The target is 4,4'-diaponeurosporenoate glycosyltransferase from Cryobacterium. The site is a loop of mixed polar and hydrophobic residues, flanked by helices bearing charged side chains. All structures and binding outcomes here are computed rather than measured.

Target sequence: MTDRGSVDNVVVVVPARNEEELLPRCLAALTVAVGEVGGVAGQSPPVIDVVVVLDRCSDGTAEVAADWPAFGSISTTGGAVGVARRAGVRHLLPTSNLFTSTTWIATTDADSAVPPNWLTVQLAFARNSVDLVLGTVVPDDGLSDGGRERWDAQHRLVEGHAHVHGANLGVRADRYLQAGEFALVDGHEDVRLVSALRGLRVSEIRTELIPVLTSGRLTGRTPGGFAGYLRDQATEGGGHAPVRGPVTGSRRARPPVIEPARR

Starting minibinder, 74 residues: MISLRELYKEVKKITGGDYEVNFDLQKRLAQAFPGKDEASDEEILEALKEIEDEEIREKILEAVKEVLEEEKKR

Co-folded model of the target and the binder:
């Protein structure tokens, strides 16, 4: 096989810590996204495996996961989201009978809902020799009106923003392994992985085609995570956005044409 | 030159369900042969010597050498 673009297996990893209320929405959305995946002409559809990684849950999250018997679940005791993501990949990847260059890893979060085209769009990019897909996130109704306005303003001011979201990340497995896997840290494990992948100069796409709906609640698990970011915005009480260093690229920022644009 | 995909498939038959061994093999091959579908016997064996865990490394080398020897008989 010399076709860099083919994908024979997809592994989907969903870390979950005390998400009994939102995990049903997450898994229902994943069921739809998995069901949208078909084969290409002359090829079988990829085998798709989903694992929920129960990270020290003390509520009904495990029982919710069990209501989706087509998806696997495992438990971790590390207490860090990077540990949970890495464990999920390590659980699924060795069971593949296929080479890592034809295996795609996709991550989302238990408080998030992927769009129906989430996997089909990622696979279209992967089949066009892309190794890293970074999607956007959109908060649900949990934001206050002021928090929503600040979030919207930030995204308008930084169109093409290089934010990395573990809730919406896809990567080819051989590049993931070359990059050294998710770091065993609580927070920023996704940013660290992407930084390593960029050091390898992998083919990367940032796309708005697959926005993932995520919780707007202010009580997230990780300081500095999405919920922490929203809390910081809410406590400012004004129109000021936090000043960060990231600079949006304005030169030729158009994404490549997406092969499976049919509908 | 030997297909890395076929090498992994055949080695996995020998190592069975040993997930740690199988994962480290996948990782080492991905690191050593980026974007490649094939490598020579010598290149493969040299790459596998870089696996740091001695017990895992020896299990992998033993299984890979067995596969490479069987390929030579064909």
């Amino acid at each position: 096989m010399t076709d860099r673009g083919s994908v024979d297996n997809v592994v989907v990893v969903v870390p979950a810590r005390n998400e009994e209320e939102l995990l049903p929405r997450c898994l229902a959305a994943l069921t739809v996204a998995v069901g949208e995946v078909g084969g290409v002409a002359g090829q079988s559809p990829p085998v798709i495996d989903v694992v929920v990684v129960l990270d020290r849950c003390s509520d009904g999250t495990a029982e919710v996961a069990a209501d989706w018997p087509a998806f696997g679940s495992i438990s971790t005791t590390g207490g860090a989201v990077g540990v949970a993501r890495r464990a999920g990949v390590r659980h699924l990847l060795p069971t593949s009978n296929l080479f890592t260059s034809t295996t795609w890893i996709a991550t989302t979060d238990a408080d998030s809902a992927v769009p129906p085209n989430w996997l089909t769009v990622q696979l279209a990019f992967a089949r066009n020799s892309v190794d890293l897909v970074l999607g956007t996130v959109v908060p649900d109704d949990g934001l206050s009106d002021g928090g929503r306005e600040r979030w919207d303003a930030q995204h308008r001011l930084v169109e093409g923003h290089a934010h990395v979201h573990g809730a919406n990340l896809g990567v080819r497995a051989d590049r993931y392994l070359q990059a050294g896997e998710f770091a065993l840290v609580d927070g920023h494990e996704d940013v660290r992985l992407v930084s390593a992948l960029r050091g390898l100069r992998v083919s990367e796409i940032r796309t708005e085609l697959i926005p993932v709906l995520t919780s707007g609640r202010l009580t997230g698990r990780t300081p500095g995570g999405f919920a922490g970011y929203l809390r910081d915005q809410a406590t400012e009480g004004g129109g000021h956005a936090p000043v960060r260093g990231p600079v949006t690229g304005s030169r030729r920022a158009r994404p490549p044409v997406i092969e499976p644009a049919r509908r | 030159m030997i297909s890395l995909r076929e090498l992994y498939k055949e080695v996995k038959k020998i190592t069975g369900g040993d997930y740690e061994v199988n994962f480290d093999l996948q990782k080492r091959l991905a690191q050593a042969f980026p974007g490649k579908d094939e490598a020579s016997d010598e290149e493969i064996l040299e790459a596998l010597k870089e696996i740091e865990d001695e017990e895992i490394r020896e299990k992998i080398l033993e299984a890979v050498k067995e596969v490479l020897e069987e390929e030579k008989k064909r």

The binder's first helix meets the target loop around P94 to F99, while its second also reaches target R90 and the stretch from D174 to E181. Each trial mutates the baseline, the best binder so far.

Trial 1 changes R to F at position 5 and K to Q at position 12, and predicted binding is worse than the baseline's. Binder R5 forms a salt bridge with target D8, and binder K12 hydrogen-bonds to the target backbone at P94 and S96. Phenylalanine cannot keep that bridge, but the variant has no reliable pose, and either mutation could be responsible.

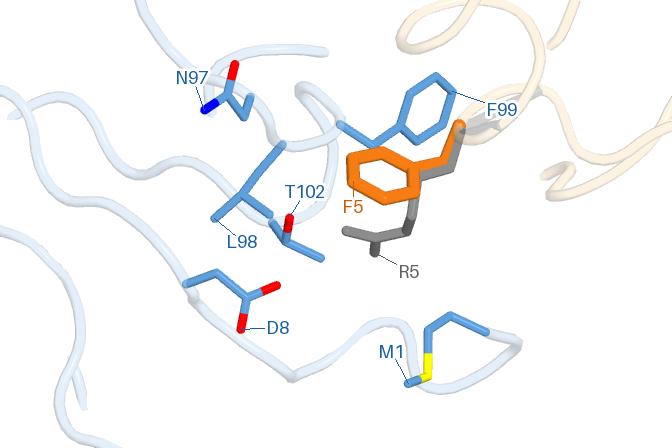
R to F at position 5, overlaid on the baseline pose near target D8 and F99, with the old side chain gray, the new one orange and target residues blue. Here and below, any dashes link polar atoms that lie close in one sampled model; the text follows the consensus of the predictions, so the two can differ.

Trial 2 brings L to I at position 4 and A to Y at position 30. Modelled association is disfavored relative to the baseline. Binder L4 rests on target F99, and binder A30 on target D174 and L177. Tyrosine may crowd that spot, though the variant's placement is uncertain and the effects cannot be separated.

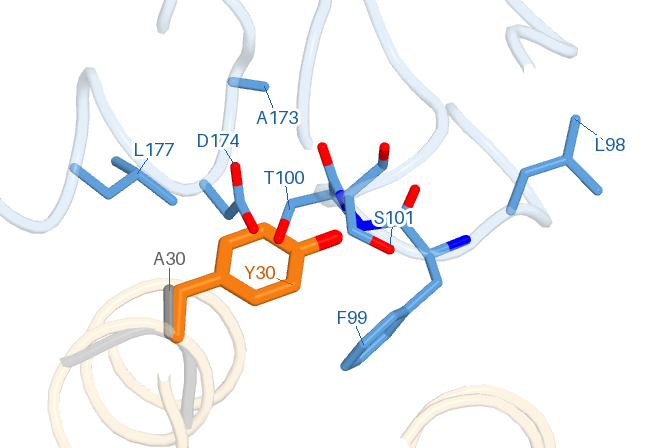
A to Y at position 30, overlaid on the baseline pose near target D174 and L177.

In trial 3, K to Y at position 9 and K to H at position 27 move predicted binding downward. Binder K9 only grazes target N97, whereas binder K27 forms a salt bridge with target E181. Mostly neutral histidine would weaken that pairing, although no dependable pose confirms this.

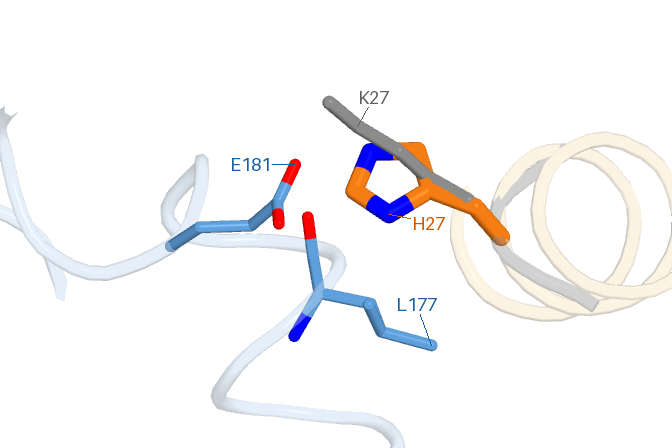
K to H at position 27, overlaid on the baseline pose near target L177 and E181.

Trial 4 changes Y to Q at position 8 and Q to E at position 31, and computed binding is worse than the baseline's. Binder Y8 brushes target P94 and S96, and binder Q31 brushes target L177 and Q178. Such light contacts do not explain the loss.

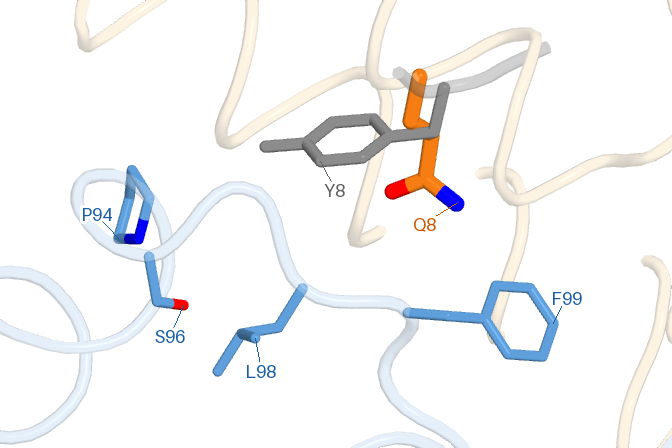
Y to Q at position 8, beside target P94, S96, L98 and F99.

With Y to A at position 19 and D to K at position 37, trial 5 gives predicted association on par with the baseline, which is retained. Binder Y19 lies against target P94 and T95, while binder D37, in a loop, has no lasting target contact. The variant's pose is unresolved, but the tie suggests that the ring is dispensable.

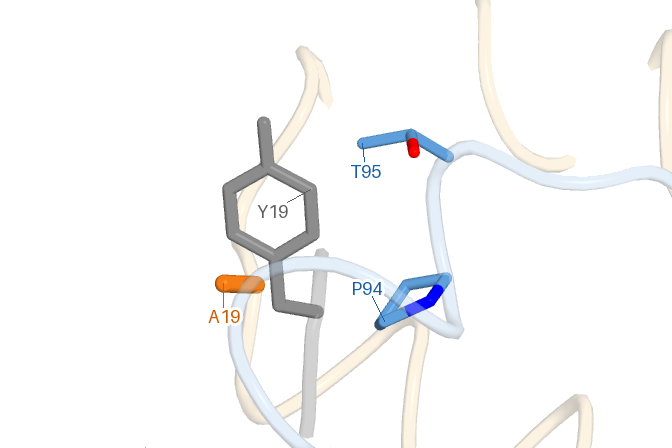
Y to A at position 19, beside target P94 and T95.

In trial 6, K to W at position 27 lowers predicted binding. The binder's lysine lies against target L177 and pairs with target E181, despite the nearby positive charge of target R90. Tryptophan cannot be placed reliably, so lost charge and added bulk both remain plausible causes.

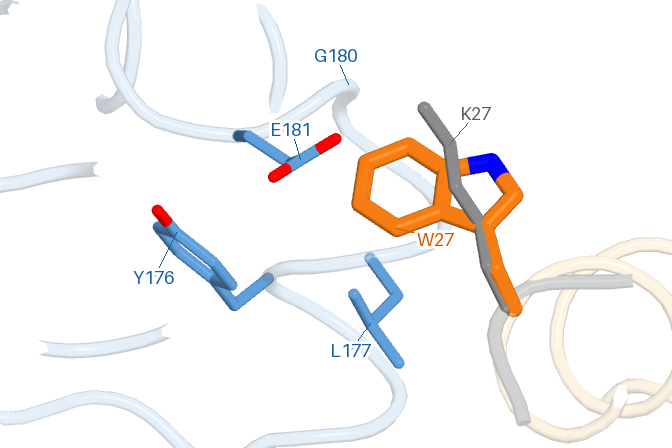
K to W at position 27, overlaid on the baseline pose near target L177, G180 and E181.

Trial 7 changes K to W at position 12, and modelled binding is worse than the baseline's. A rigid ring may fit poorly where the flexible lysine reaches the target backbone at P94 and S96, though no trustworthy pose emerges.

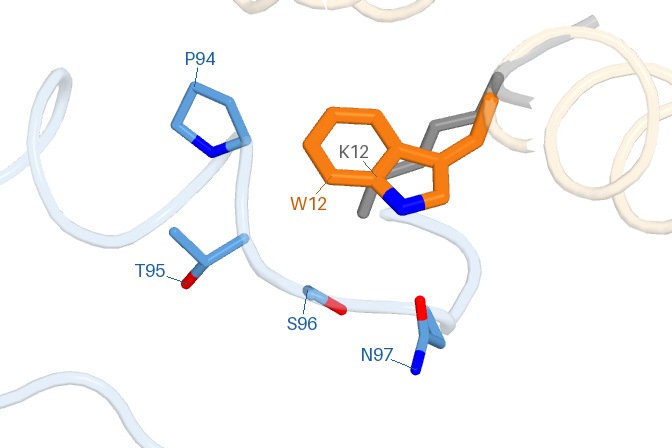
K to W at position 12, overlaid on the baseline pose along target P94 to N97.

Trial 8 combines Y to L at position 8 with A to E at position 30. Predicted association is less favorable than the baseline's. Binder Y8 touches the target only lightly, but binder A30 sits against target D174, which could repel a glutamate. That remains an inference, given the paired mutations and an uncertain pose.

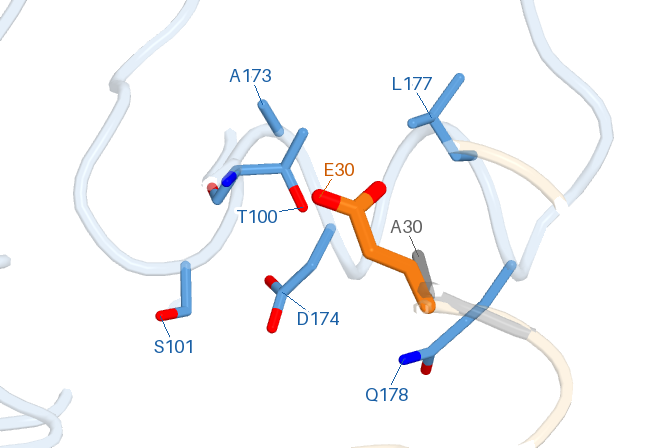
A to E at position 30, overlaid on the baseline pose near target D174, L177 and Q178.

In trial 9, F to S at position 23 and P to K at position 34 send computed binding downward. Binder F23 nestles against target R90, P94, L177 and E181, while binder P34 merely skims target Q178. The variant lacks a settled pose, but serine probably gives up useful hydrophobic contact.

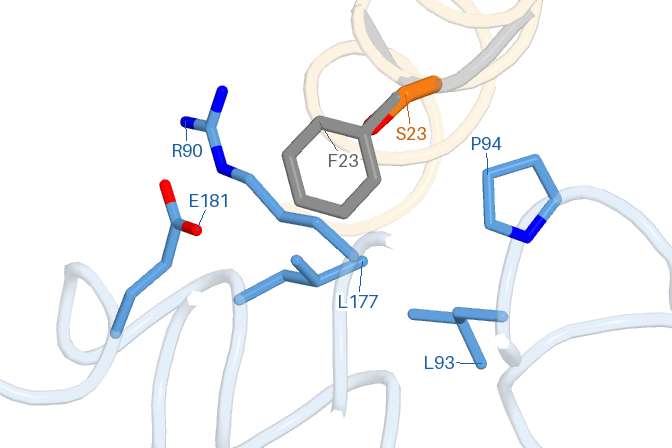
F to S at position 23, overlaid on the baseline pose near target R90, P94 and L177.

Trial 10 changes Y to S at position 19, and predicted binding is better than the baseline's. Tyrosine leans on target P94 and T95, whereas serine hardly reaches P94. Less contact can be an advantage: a small polar residue may let the second helix settle more comfortably against the loop. This variant becomes the baseline.

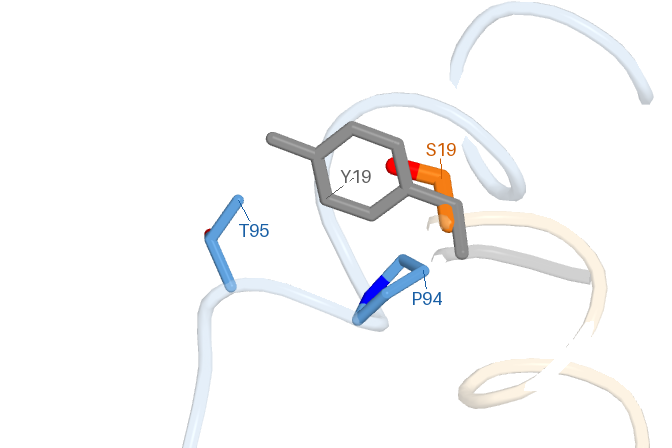
Y to S at position 19, beside target P94 and T95.

Trial 11 carries R to K at position 5 and F to A at position 23, and modelled association is strongly disfavored. In the baseline, binder R5 touches target F99, and binder F23 now also reaches target L93. No reliable pose results. Lysine preserves the charge while alanine removes the whole ring, making position 23 the likelier cause.

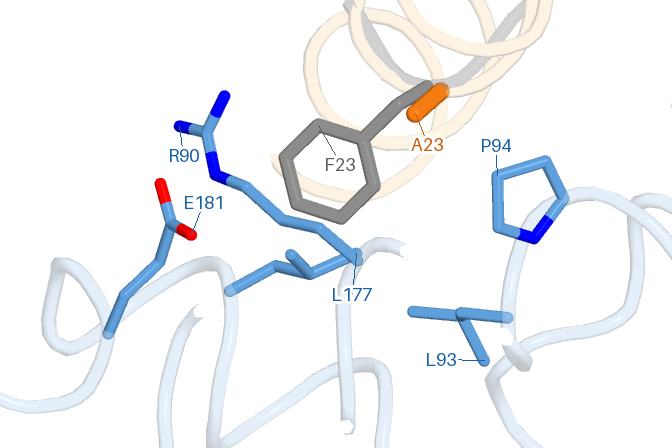
F to A at position 23, overlaid on the baseline pose near target R90, L93 and L177.

In trial 12, Q to M at position 26 and Q to K at position 31 reduce predicted binding. Binder Q26 and Q31 hydrogen-bond to the target backbone at L93 and L177, respectively. Methionine's side chain cannot donate such a bond, and lysine changes both reach and charge. Either could matter, as the new contacts are uncertain.

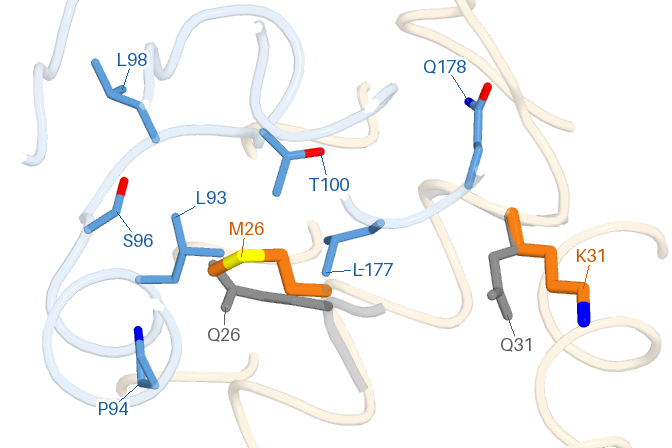
Q to M at position 26 and Q to K at position 31, near target L93, T100, L177 and Q178.

Trial 13 changes F to L at position 23 and A to I at position 30, and computed binding is better than the baseline's. Binder L23 keeps target R90 and L93, trading P94, L177 and E181 for T95. Binder I30 lies against target L177 and Q178, without alanine's backbone hydrogen bond to Q178. Medium-sized aliphatic side chains seem to suit this pair of positions.

Elsewhere, binder Y8 gains a hydrogen bond to the backbone of target T95, binder N22 meets the same threonine, and binder E20 forms a salt bridge with target R90. Binder K12 loses its bond to target P94, and binder Q26 leaves target L93. Both mutations are carried forward, with the credit shared.

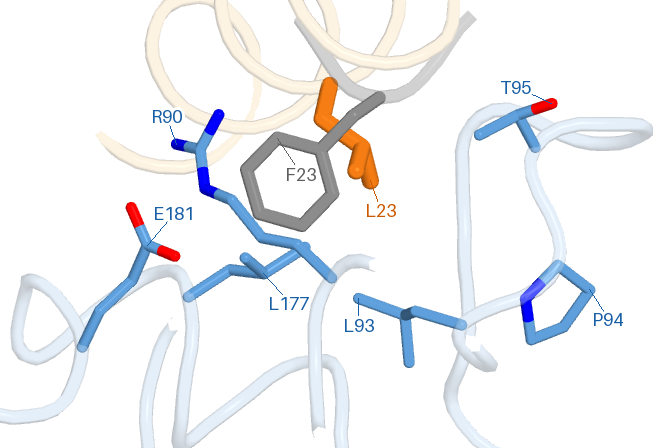
F to L at position 23, among target R90, L93, P94 and T95.

With R to K at position 5 and K to S at position 12, trial 14 gives predicted association strongly favored over the baseline. Binder position 5 shifts from target F99 to L98, and position 12 gives up its hydrogen bond to the backbone of target T95, leaving no steady contact. Binder D24 is no longer close to target E181, which may relieve repulsion, although binder Q26 also loses contacts with target L98 and L177. These changes do not fully explain so large a gain. Both mutations join the baseline.

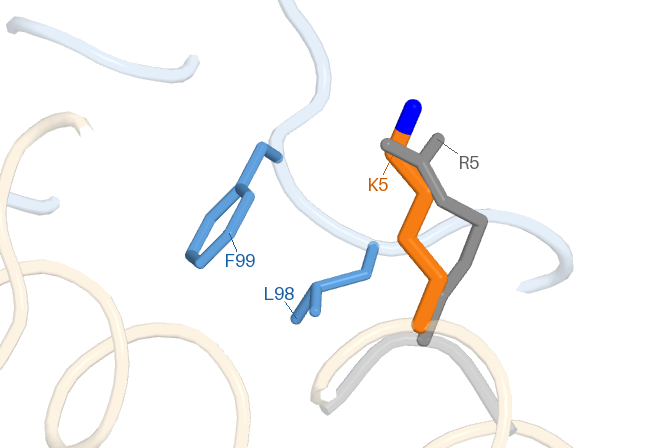
R to K at position 5, beside target L98 and F99.

In trial 15, S to L at position 19 and N to Q at position 22 drive predicted binding sharply downward. Binder L19, like the serine, only grazes the target, while binder Q22 keeps its contact with target T95 and adds a hydrogen bond. However, binder D24 again approaches the like-charged target E181. The larger side chains may shift the helix unfavorably, despite the added bond.

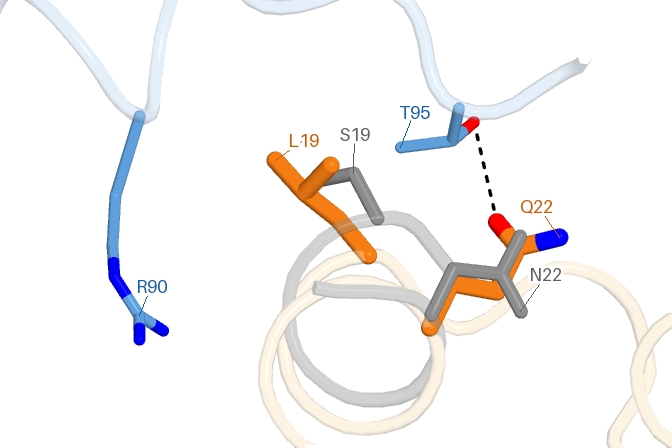
S to L at position 19 and N to Q at position 22, beside target R90 and T95.

Trial 16 changes L to V at position 4, and modelled binding is worse than the baseline's. Valine sits against target L98, which leucine only brushes, so the contacts do not explain the result. Valine's lower preference for helices may contribute.

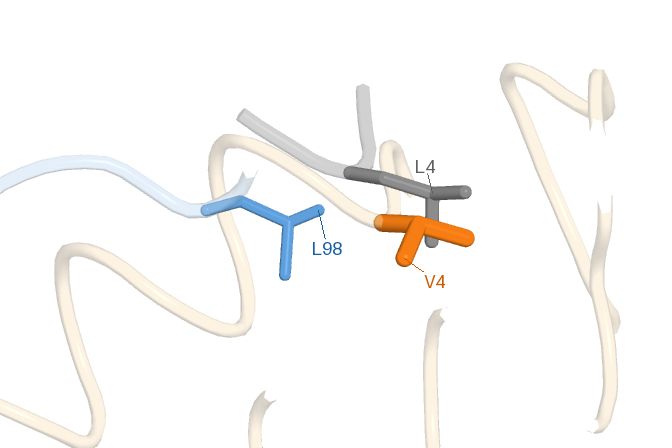
L to V at position 4, beside target L98.

Trial 17 brings N to M at position 22 and Q to R at position 26, and predicted association is strongly disfavored. The binder adopts a different pose. Its position 22 moves from target T95 to V47. Its position 26 leaves target N97 and L98 for N9, L92, F99 and a salt bridge with D49. These contacts apparently fail to compensate for the lost arrangement.

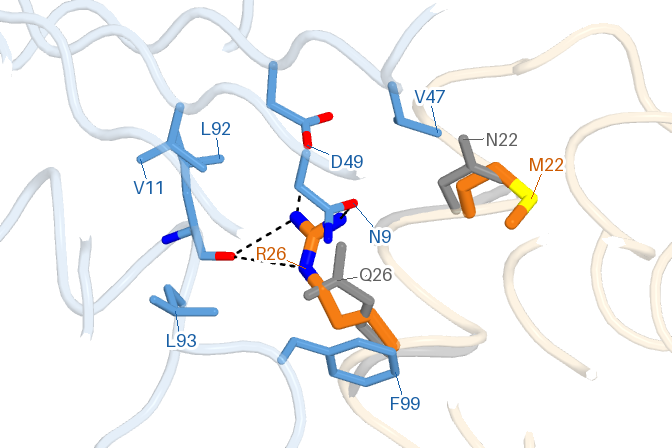
N to M at position 22 and Q to R at position 26 near target N9, V47 and D49, with the old binder overlaid on the new pose.

The best design is that of trial 14, predicted to bind far better than the start, with a confidently modelled interface. Its mutated residues are K5, S12, S19, L23 and I30.

Final sequence: MISLKELYKEVSKITGGDSEVNLDLQKRLIQAFPGKDEASDEEILEALKEIEDEEIREKILEAVKEVLEEEKKR

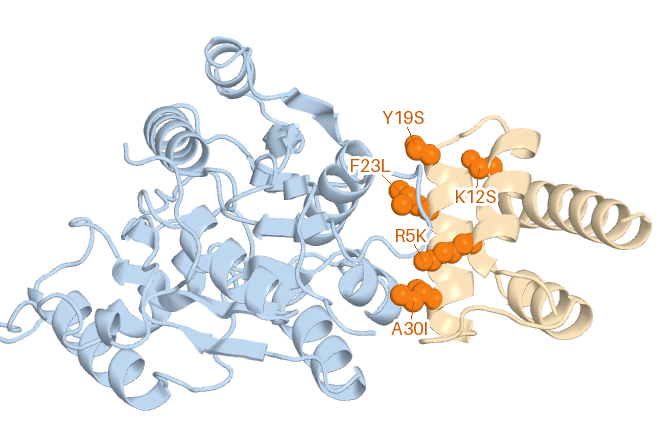
The final complex, with the target pale blue, the binder pale orange and side chains that differ from the start as orange spheres.

For this target, the predictions favor medium-sized hydrophobic residues on the second helix: binder L23 against target R90, L93 and T95, and binder I30 against target F99, D174, L177 and Q178. Binder K5, Y8, Q26 and L29 gather around target L98, with Y8 and Q26 also hydrogen-bonding to the loop's backbone. Complementary charges complete the interface, with binder E20 and D24 pairing with target R90, and binder K27 with target E181.

The predictions also favor small serines at binder positions 19 and 12, the latter tested only alongside K5. They disfavor tryptophan at 12 or 27 and valine at 4. On the weaker evidence of paired mutations, they also argue against very small residues at 23, tyrosine or glutamate at 30, extra bulk at 19 and 22, and replacing the glutamine at 26.